Target (UspA domain-containing protein): MTVVVLAADGSPSSEAAAARLVTRPLFAPPLVVHVVHVSPALGAAGRQVMPGAELALENKASAARAFDGVGAALGPLATEMHRHWVTGDPAHEIMRLAAELDADAIVVGSKRRGALANAILGSVATTILGKSQVPVVVVNRDEATTGT

Starting binder (a 126-residue nanobody): QVQLVESGGGLVQAGGSLRLSCAVSGRTSSVKVMGWFRQAPGKEREFVAGILVKFNSTYVADSAKGRFTISRDNAKNSVYLQMDSLKPEDTALYYCAARDRLQRINMSLESNYRYWGQGTQVTVSS

Residues are numbered sequentially along each chain, not by an antibody scheme. All structures and binding outcomes were computed, not measured.

The site spanned the target's strand from Glu80 to His84, its helix from Arg96 to Leu101, and nearby Met1, Asp102 and Asp104. In the starting model, the binder's CDR2 met the helix through Lys54 and Phe55 and the strand through Phe55, Ser57 and Tyr59. In CDR3, Arg104 formed a salt bridge with target Asp104, while Met107 and Ser108 made backbone hydrogen bonds to target Glu80.

## Trial 1: K54V and Y59W

With K54V and Y59W, binding was expected to decrease relative to the start. Binder Lys54 had formed a salt bridge with target Glu100, despite lying near the like-charged Arg96, and binder Tyr59 had rested on target Glu80 and His82. The variant could not be placed reliably, and either the lost charge or the larger ring may have been responsible.

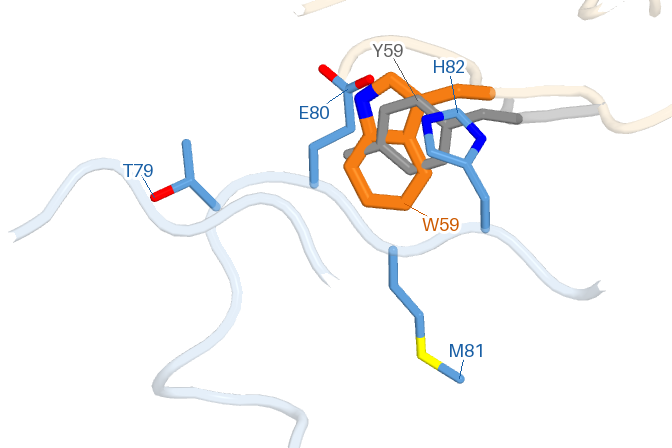
Y59W beside target Glu80 and His82, with the old side chain gray, the new one orange and target residues blue. Each close-up shows one of several predicted models, with close polar atoms joined by dashes; the text goes by what most predictions agree on, which may be fewer bonds.

## Trial 2: F55Q and Y59D

F55Q with Y59D seemed to diminish predicted affinity. Binder Phe55 had covered target His84 and Leu97, and binder Tyr59 had covered target Glu80 and His82. Exchanging both rings for polar groups probably buried less surface, though no dependable complex emerged to show it.

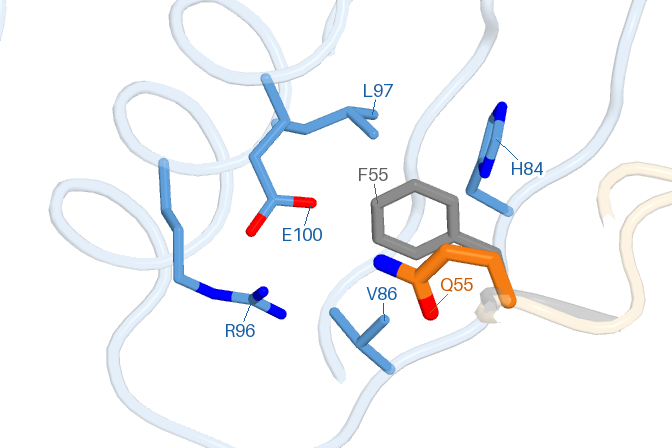
F55Q overlaid on the earlier pose, near target His84, Leu97 and Glu100.

## Trial 3: L102Y and R104L

By the model's reckoning, the L102Y, R104L variant was a weaker binder than the start. Binder Leu102 had only grazed the helix, but Arg104 had paired with target Asp104 and hydrogen-bonded to the target backbone at Met1 and Asp102. A leucine side chain can do neither, a plausible cause that the paired edits and uncertain placement left unconfirmed.

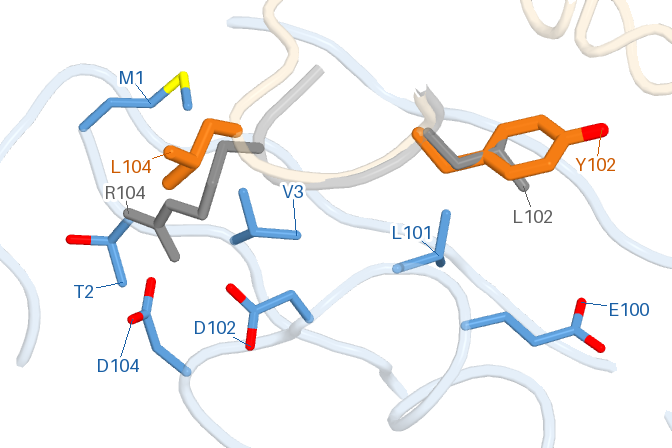
R104L and L102Y overlaid on the earlier pose, near target Met1, Leu101, Asp102 and Asp104.

## Trial 4: I105F and R114N

I105F with R114N gave a predicted gain in affinity. Binder Ile105 had brushed target Met1, Val32 and Glu80, whereas phenylalanine settled against target His34. Binder Ser57 gained a hydrogen bond to target His84, and binder Asn106 left target Met1. Binder position 114 had no steady contact before or after, so the ring offered the more visible explanation, but neither edit was tested alone. Both were carried forward.

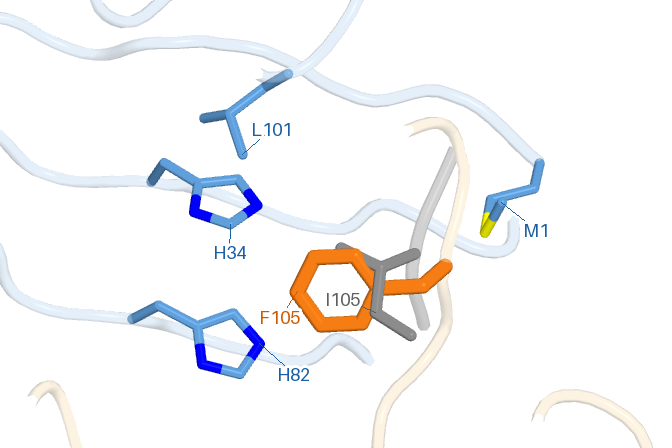
I105F among target Met1, His34, His82 and Leu101.

## Trial 5: F105G

With F105G, binding was expected to fall sharply relative to the best design so far. Glycine removed the binder ring that had lain against target His34, and the model found no convincing arrangement. Lost packing and a more flexible CDR3 may both have contributed.

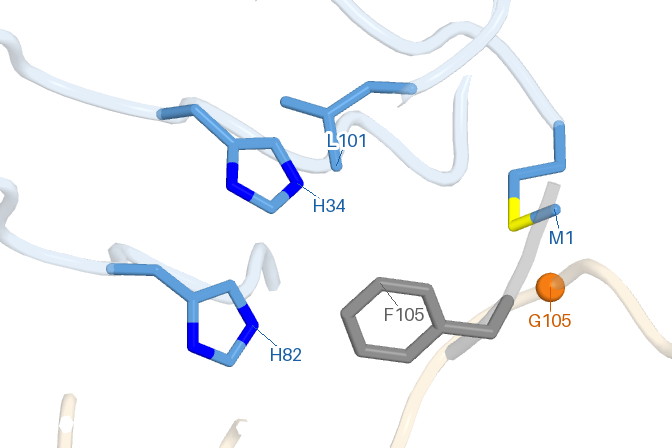
F105G overlaid on the earlier pose, near target His34 and His82.

## Trial 6: Y59E

Y59E appeared to diminish predicted affinity greatly. Binder Tyr59 had lain across target Glu80 and His82. No reliable pose resulted, but glutamate would both give up that aromatic packing and bring a negative charge toward the target's acidic Glu80.

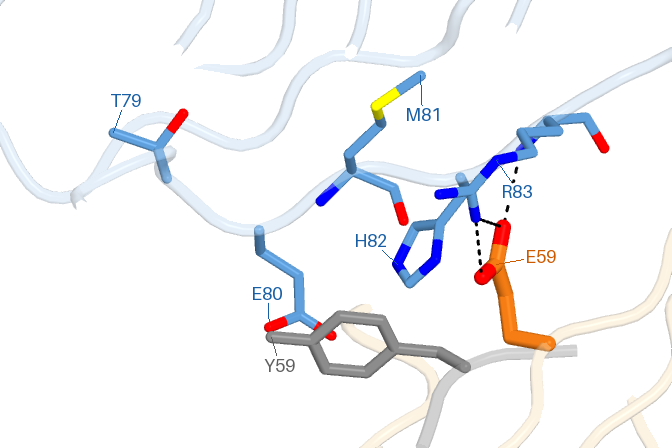
Y59E beside target Thr79, Glu80 and His82.

## Trial 7: F55M and F105L

The model rated the F55M, F105L variant about as good a binder as the best design so far. Binder Leu105 kept the packing against target His34 and added a backbone hydrogen bond to it, while binder Met55 only skimmed target His84 and Leu97, where the ring had sat firmly.

Binder Tyr59 and Arg104 gained contacts with target Thr79 and Val3, respectively, but target Glu100 lost its salt bridge to binder Lys54, and binder Ser57 and Gln103 lost hydrogen bonds. Gains and losses may have cancelled. Neither edit was kept.

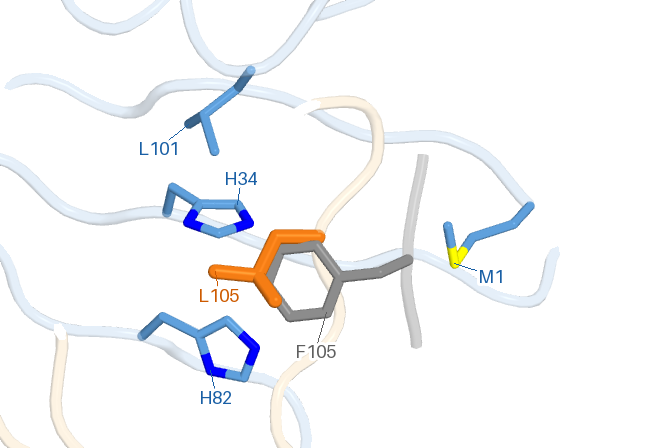
F105L among target Met1, His34, His82 and Leu101.

## Trial 8: F105Y

F105Y brought a large loss in computed affinity. It added only a hydroxyl to the binder ring touching target His34, yet the complex became uncertain. The hydroxyl may have been hard to accommodate in these surroundings, but the contacts did not explain so large a drop.

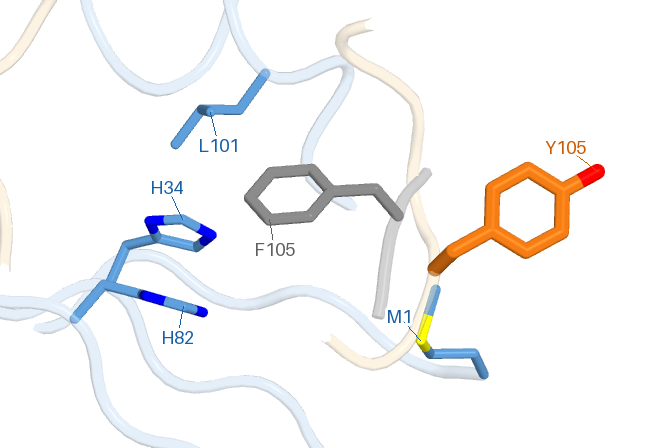
F105Y near target His34, His82 and Leu101.

## Trial 9: L52S

After L52S, binding was expected to decrease steeply. Binder Leu52 had made only light contact with target His34, His82 and His84, but with serine the model could not settle on a pose. Even loose nonpolar cover over these histidines may have mattered.

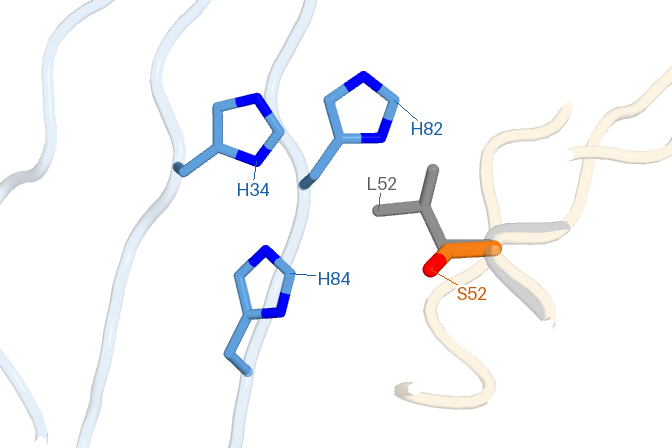
L52S overlaid on the earlier pose, facing target His34, His82 and His84.

## Trial 10: L52F

L52F seemed to enhance predicted affinity greatly. Where leucine had scarcely reached target His34, His82 and His84, phenylalanine packed against them all. Its broad, flat ring probably filled the space over the histidine rings better. Binder Arg104 also gained a salt bridge with target Asp102, while binder Phe105 lost its packing against target His34. The edit was carried forward.

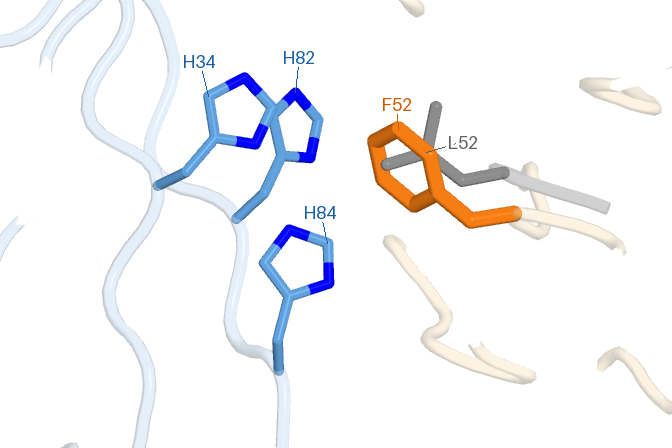
L52F facing target His34, His82 and His84.

## Trial 11: F52D, F55L and F105Y

By the model's estimate, the F52D, F55L, F105Y variant bound more weakly than the best design so far. Binder Asp52 made no steady contact, while Tyr105 lay against target His34, His82 and Leu101. Binder Leu55 touched target His84 and Leu97, where the ring had by then been touching Leu97 and Glu100. Losing binder Phe52 was a likely cost, perhaps partly offset by the tyrosine, but the edits could not be separated.

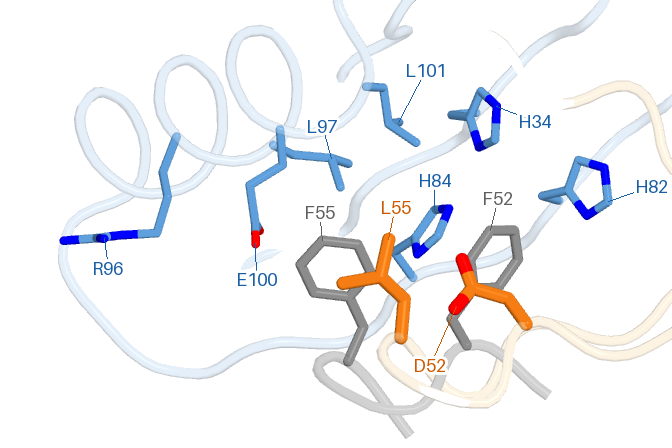
F55L and F52D near target His34, His82, His84 and Leu97.

## Trial 12: S108Y

S108Y produced a large predicted loss in affinity. Binder Ser108 had hydrogen-bonded to target Glu80 through both backbone and side chain. The variant had no trustworthy pose; tyrosine was probably too bulky to preserve that close geometry.

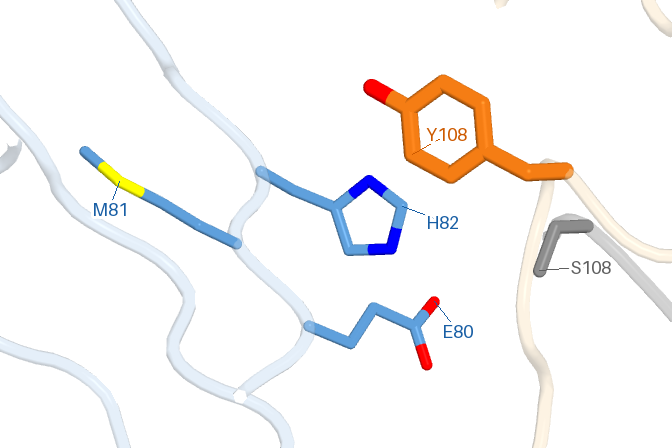
S108Y beside target Glu80, Met81 and His82.

## Trial 13: S57T

With S57T, binding was expected to decrease. Threonine kept serine's hydrogen bond and packing with target His84, although binder Asn106 lost contact with target Glu80. The added methyl may have shifted the fit, but the local contacts gave no clear explanation.

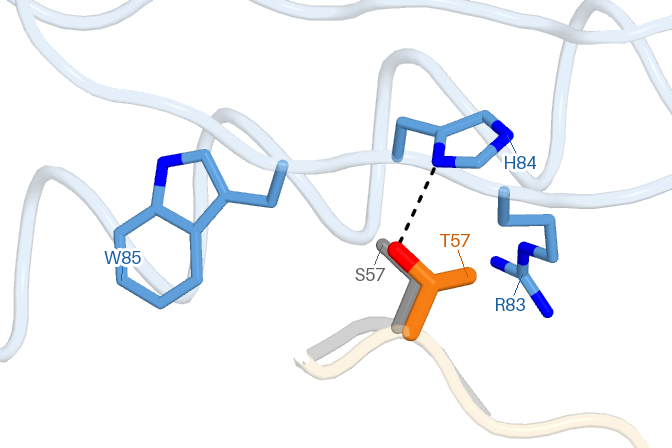
S57T beside target Arg83, His84 and Trp85.

## Trial 14: V31T, L102V and N106I

Together, V31T, L102V and N106I appeared to enhance modelled affinity. Binder Asn106 had rested on target Glu80 alone, whereas isoleucine also reached Met1 and Thr79. Binder Val102 sat against target Leu101, which leucine had only grazed, and binder Phe55 and Gln103 joined it there. Binder Thr31, like the valine before it, made no steady contact.

Binder Arg104 gained a hydrogen bond to the backbone of target Met1 but lost its salt bridge with target Asp102. Broader nonpolar packing plausibly explained the gain, with no single edit isolated. All three were carried forward.

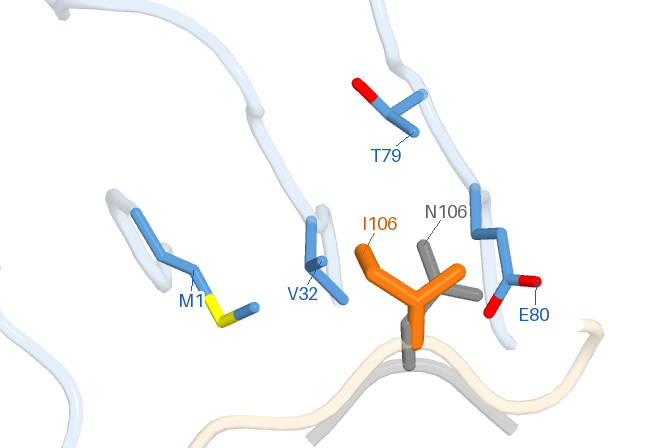
N106I among target Met1, Val32, Thr79 and Glu80.

## Trial 15: F55N, Q103N and M107N

The model judged the F55N, Q103N, M107N variant a far weaker binder than the best design so far. Binder Phe55 had covered target His84 and the helix, binder Gln103 had hydrogen-bonded to the backbone of target Glu100, and binder Met107 had leaned on target His82. Short, polar asparagines probably lacked the necessary reach and nonpolar surface, though their placement was unresolved.

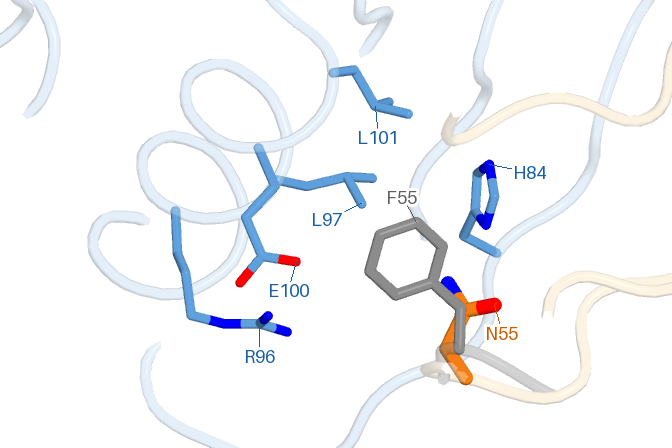
F55N overlaid on the earlier pose, near target His84, Leu97, Glu100 and Leu101.

## Trial 16: I106M

I106M gave essentially no change in predicted affinity. Methionine retained isoleucine's contacts with target Met1, Thr79 and Glu80 and extended to Pro30. The cost of ordering a more flexible side chain may have offset that extra reach, and the binder kept Ile106.

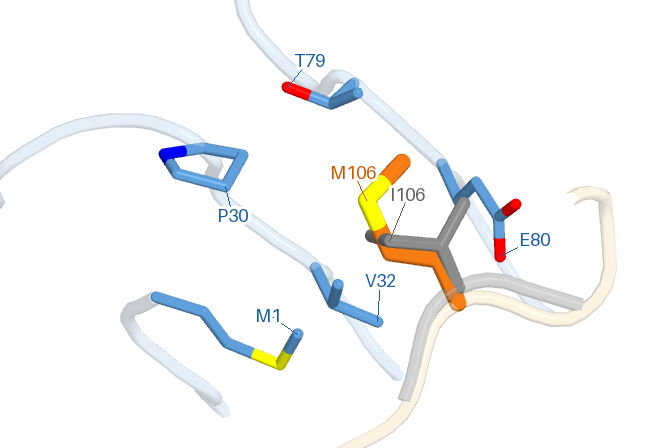
I106M among target Met1, Pro30, Thr79 and Glu80.

## Trial 17: S57A and I106V

With S57A and I106V, binding was expected to stay about level. Binder Ala57 still touched target His84 but lacked serine's hydrogen bonds to it and to the Arg83 backbone. Binder Val106 kept target Glu80 and exchanged Met1 and Thr79 for Pro30, while binder Phe52 lost its packing with target His84. Unless the valine compensated, those hydrogen bonds apparently contributed little. Neither edit was kept.

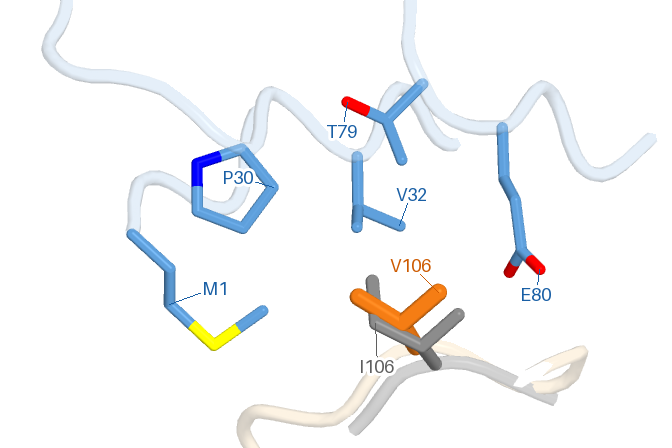
I106V near target Met1, Pro30, Thr79 and Glu80.

## Trial 18: Y59I, R104Q and S108D

Y59I, R104Q and S108D together seemed to diminish predicted affinity severely. The binder lost its ring over target Glu80 and His82 and the charge that paired with target Asp104, and it acquired an acid where serine had bonded to target Glu80. Any of these could have hurt, and no credible complex was available to distinguish them.

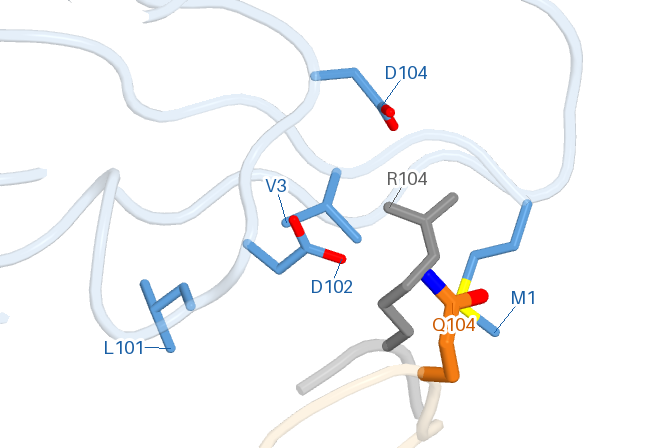
R104Q overlaid on the earlier pose, near target Met1, Asp102 and Asp104.

## The final design and what the target favors

The best design came from trial 14 and carried V31T, L52F, L102V, I105F, N106I and R114N. It had a confidently modelled interface and was predicted to bind far better than the start.

Final binder: QVQLVESGGGLVQAGGSLRLSCAVSGRTSSTKVMGWFRQAPGKEREFVAGIFVKFNSTYVADSAKGRFTISRDNAKNSVYLQMDSLKPEDTALYYCAARDRVQRFIMSLESNYNYWGQGTQVTVSS

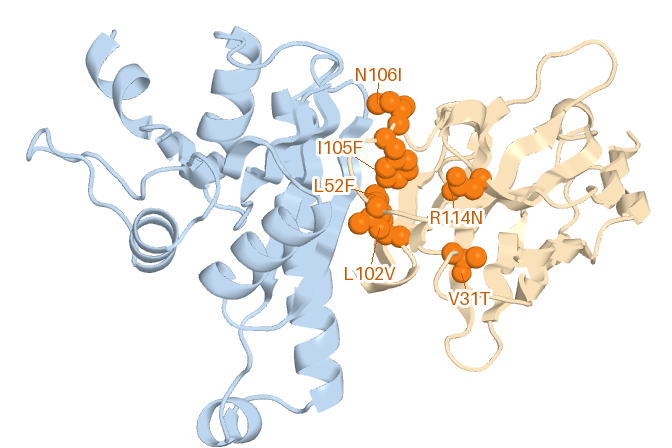
The final complex, with the target pale blue, the binder pale orange and side chains that differ from the start as orange spheres.

The predictions most clearly favored phenylalanine at binder position 52, over target His34, His82 and His84. Around target Glu80, they favored binder Tyr59 and the small, hydrogen-bonding Ser108. Combined edits gave less direct support to binder Phe55 against the helix, Arg104 opposite target Asp104, Val102 against target Leu101 and Met107 against target His82.

Other binder positions allowed some choice. Position 106 accepted isoleucine, methionine or, alongside S57A, valine. Position 105 suited phenylalanine or, alongside F55M, leucine, and position 57 fared best when small. The predictions argued against small polar residues at 52, glycine or tyrosine at 105, threonine at 57, bulk at 108, and acidic side chains facing target Glu80.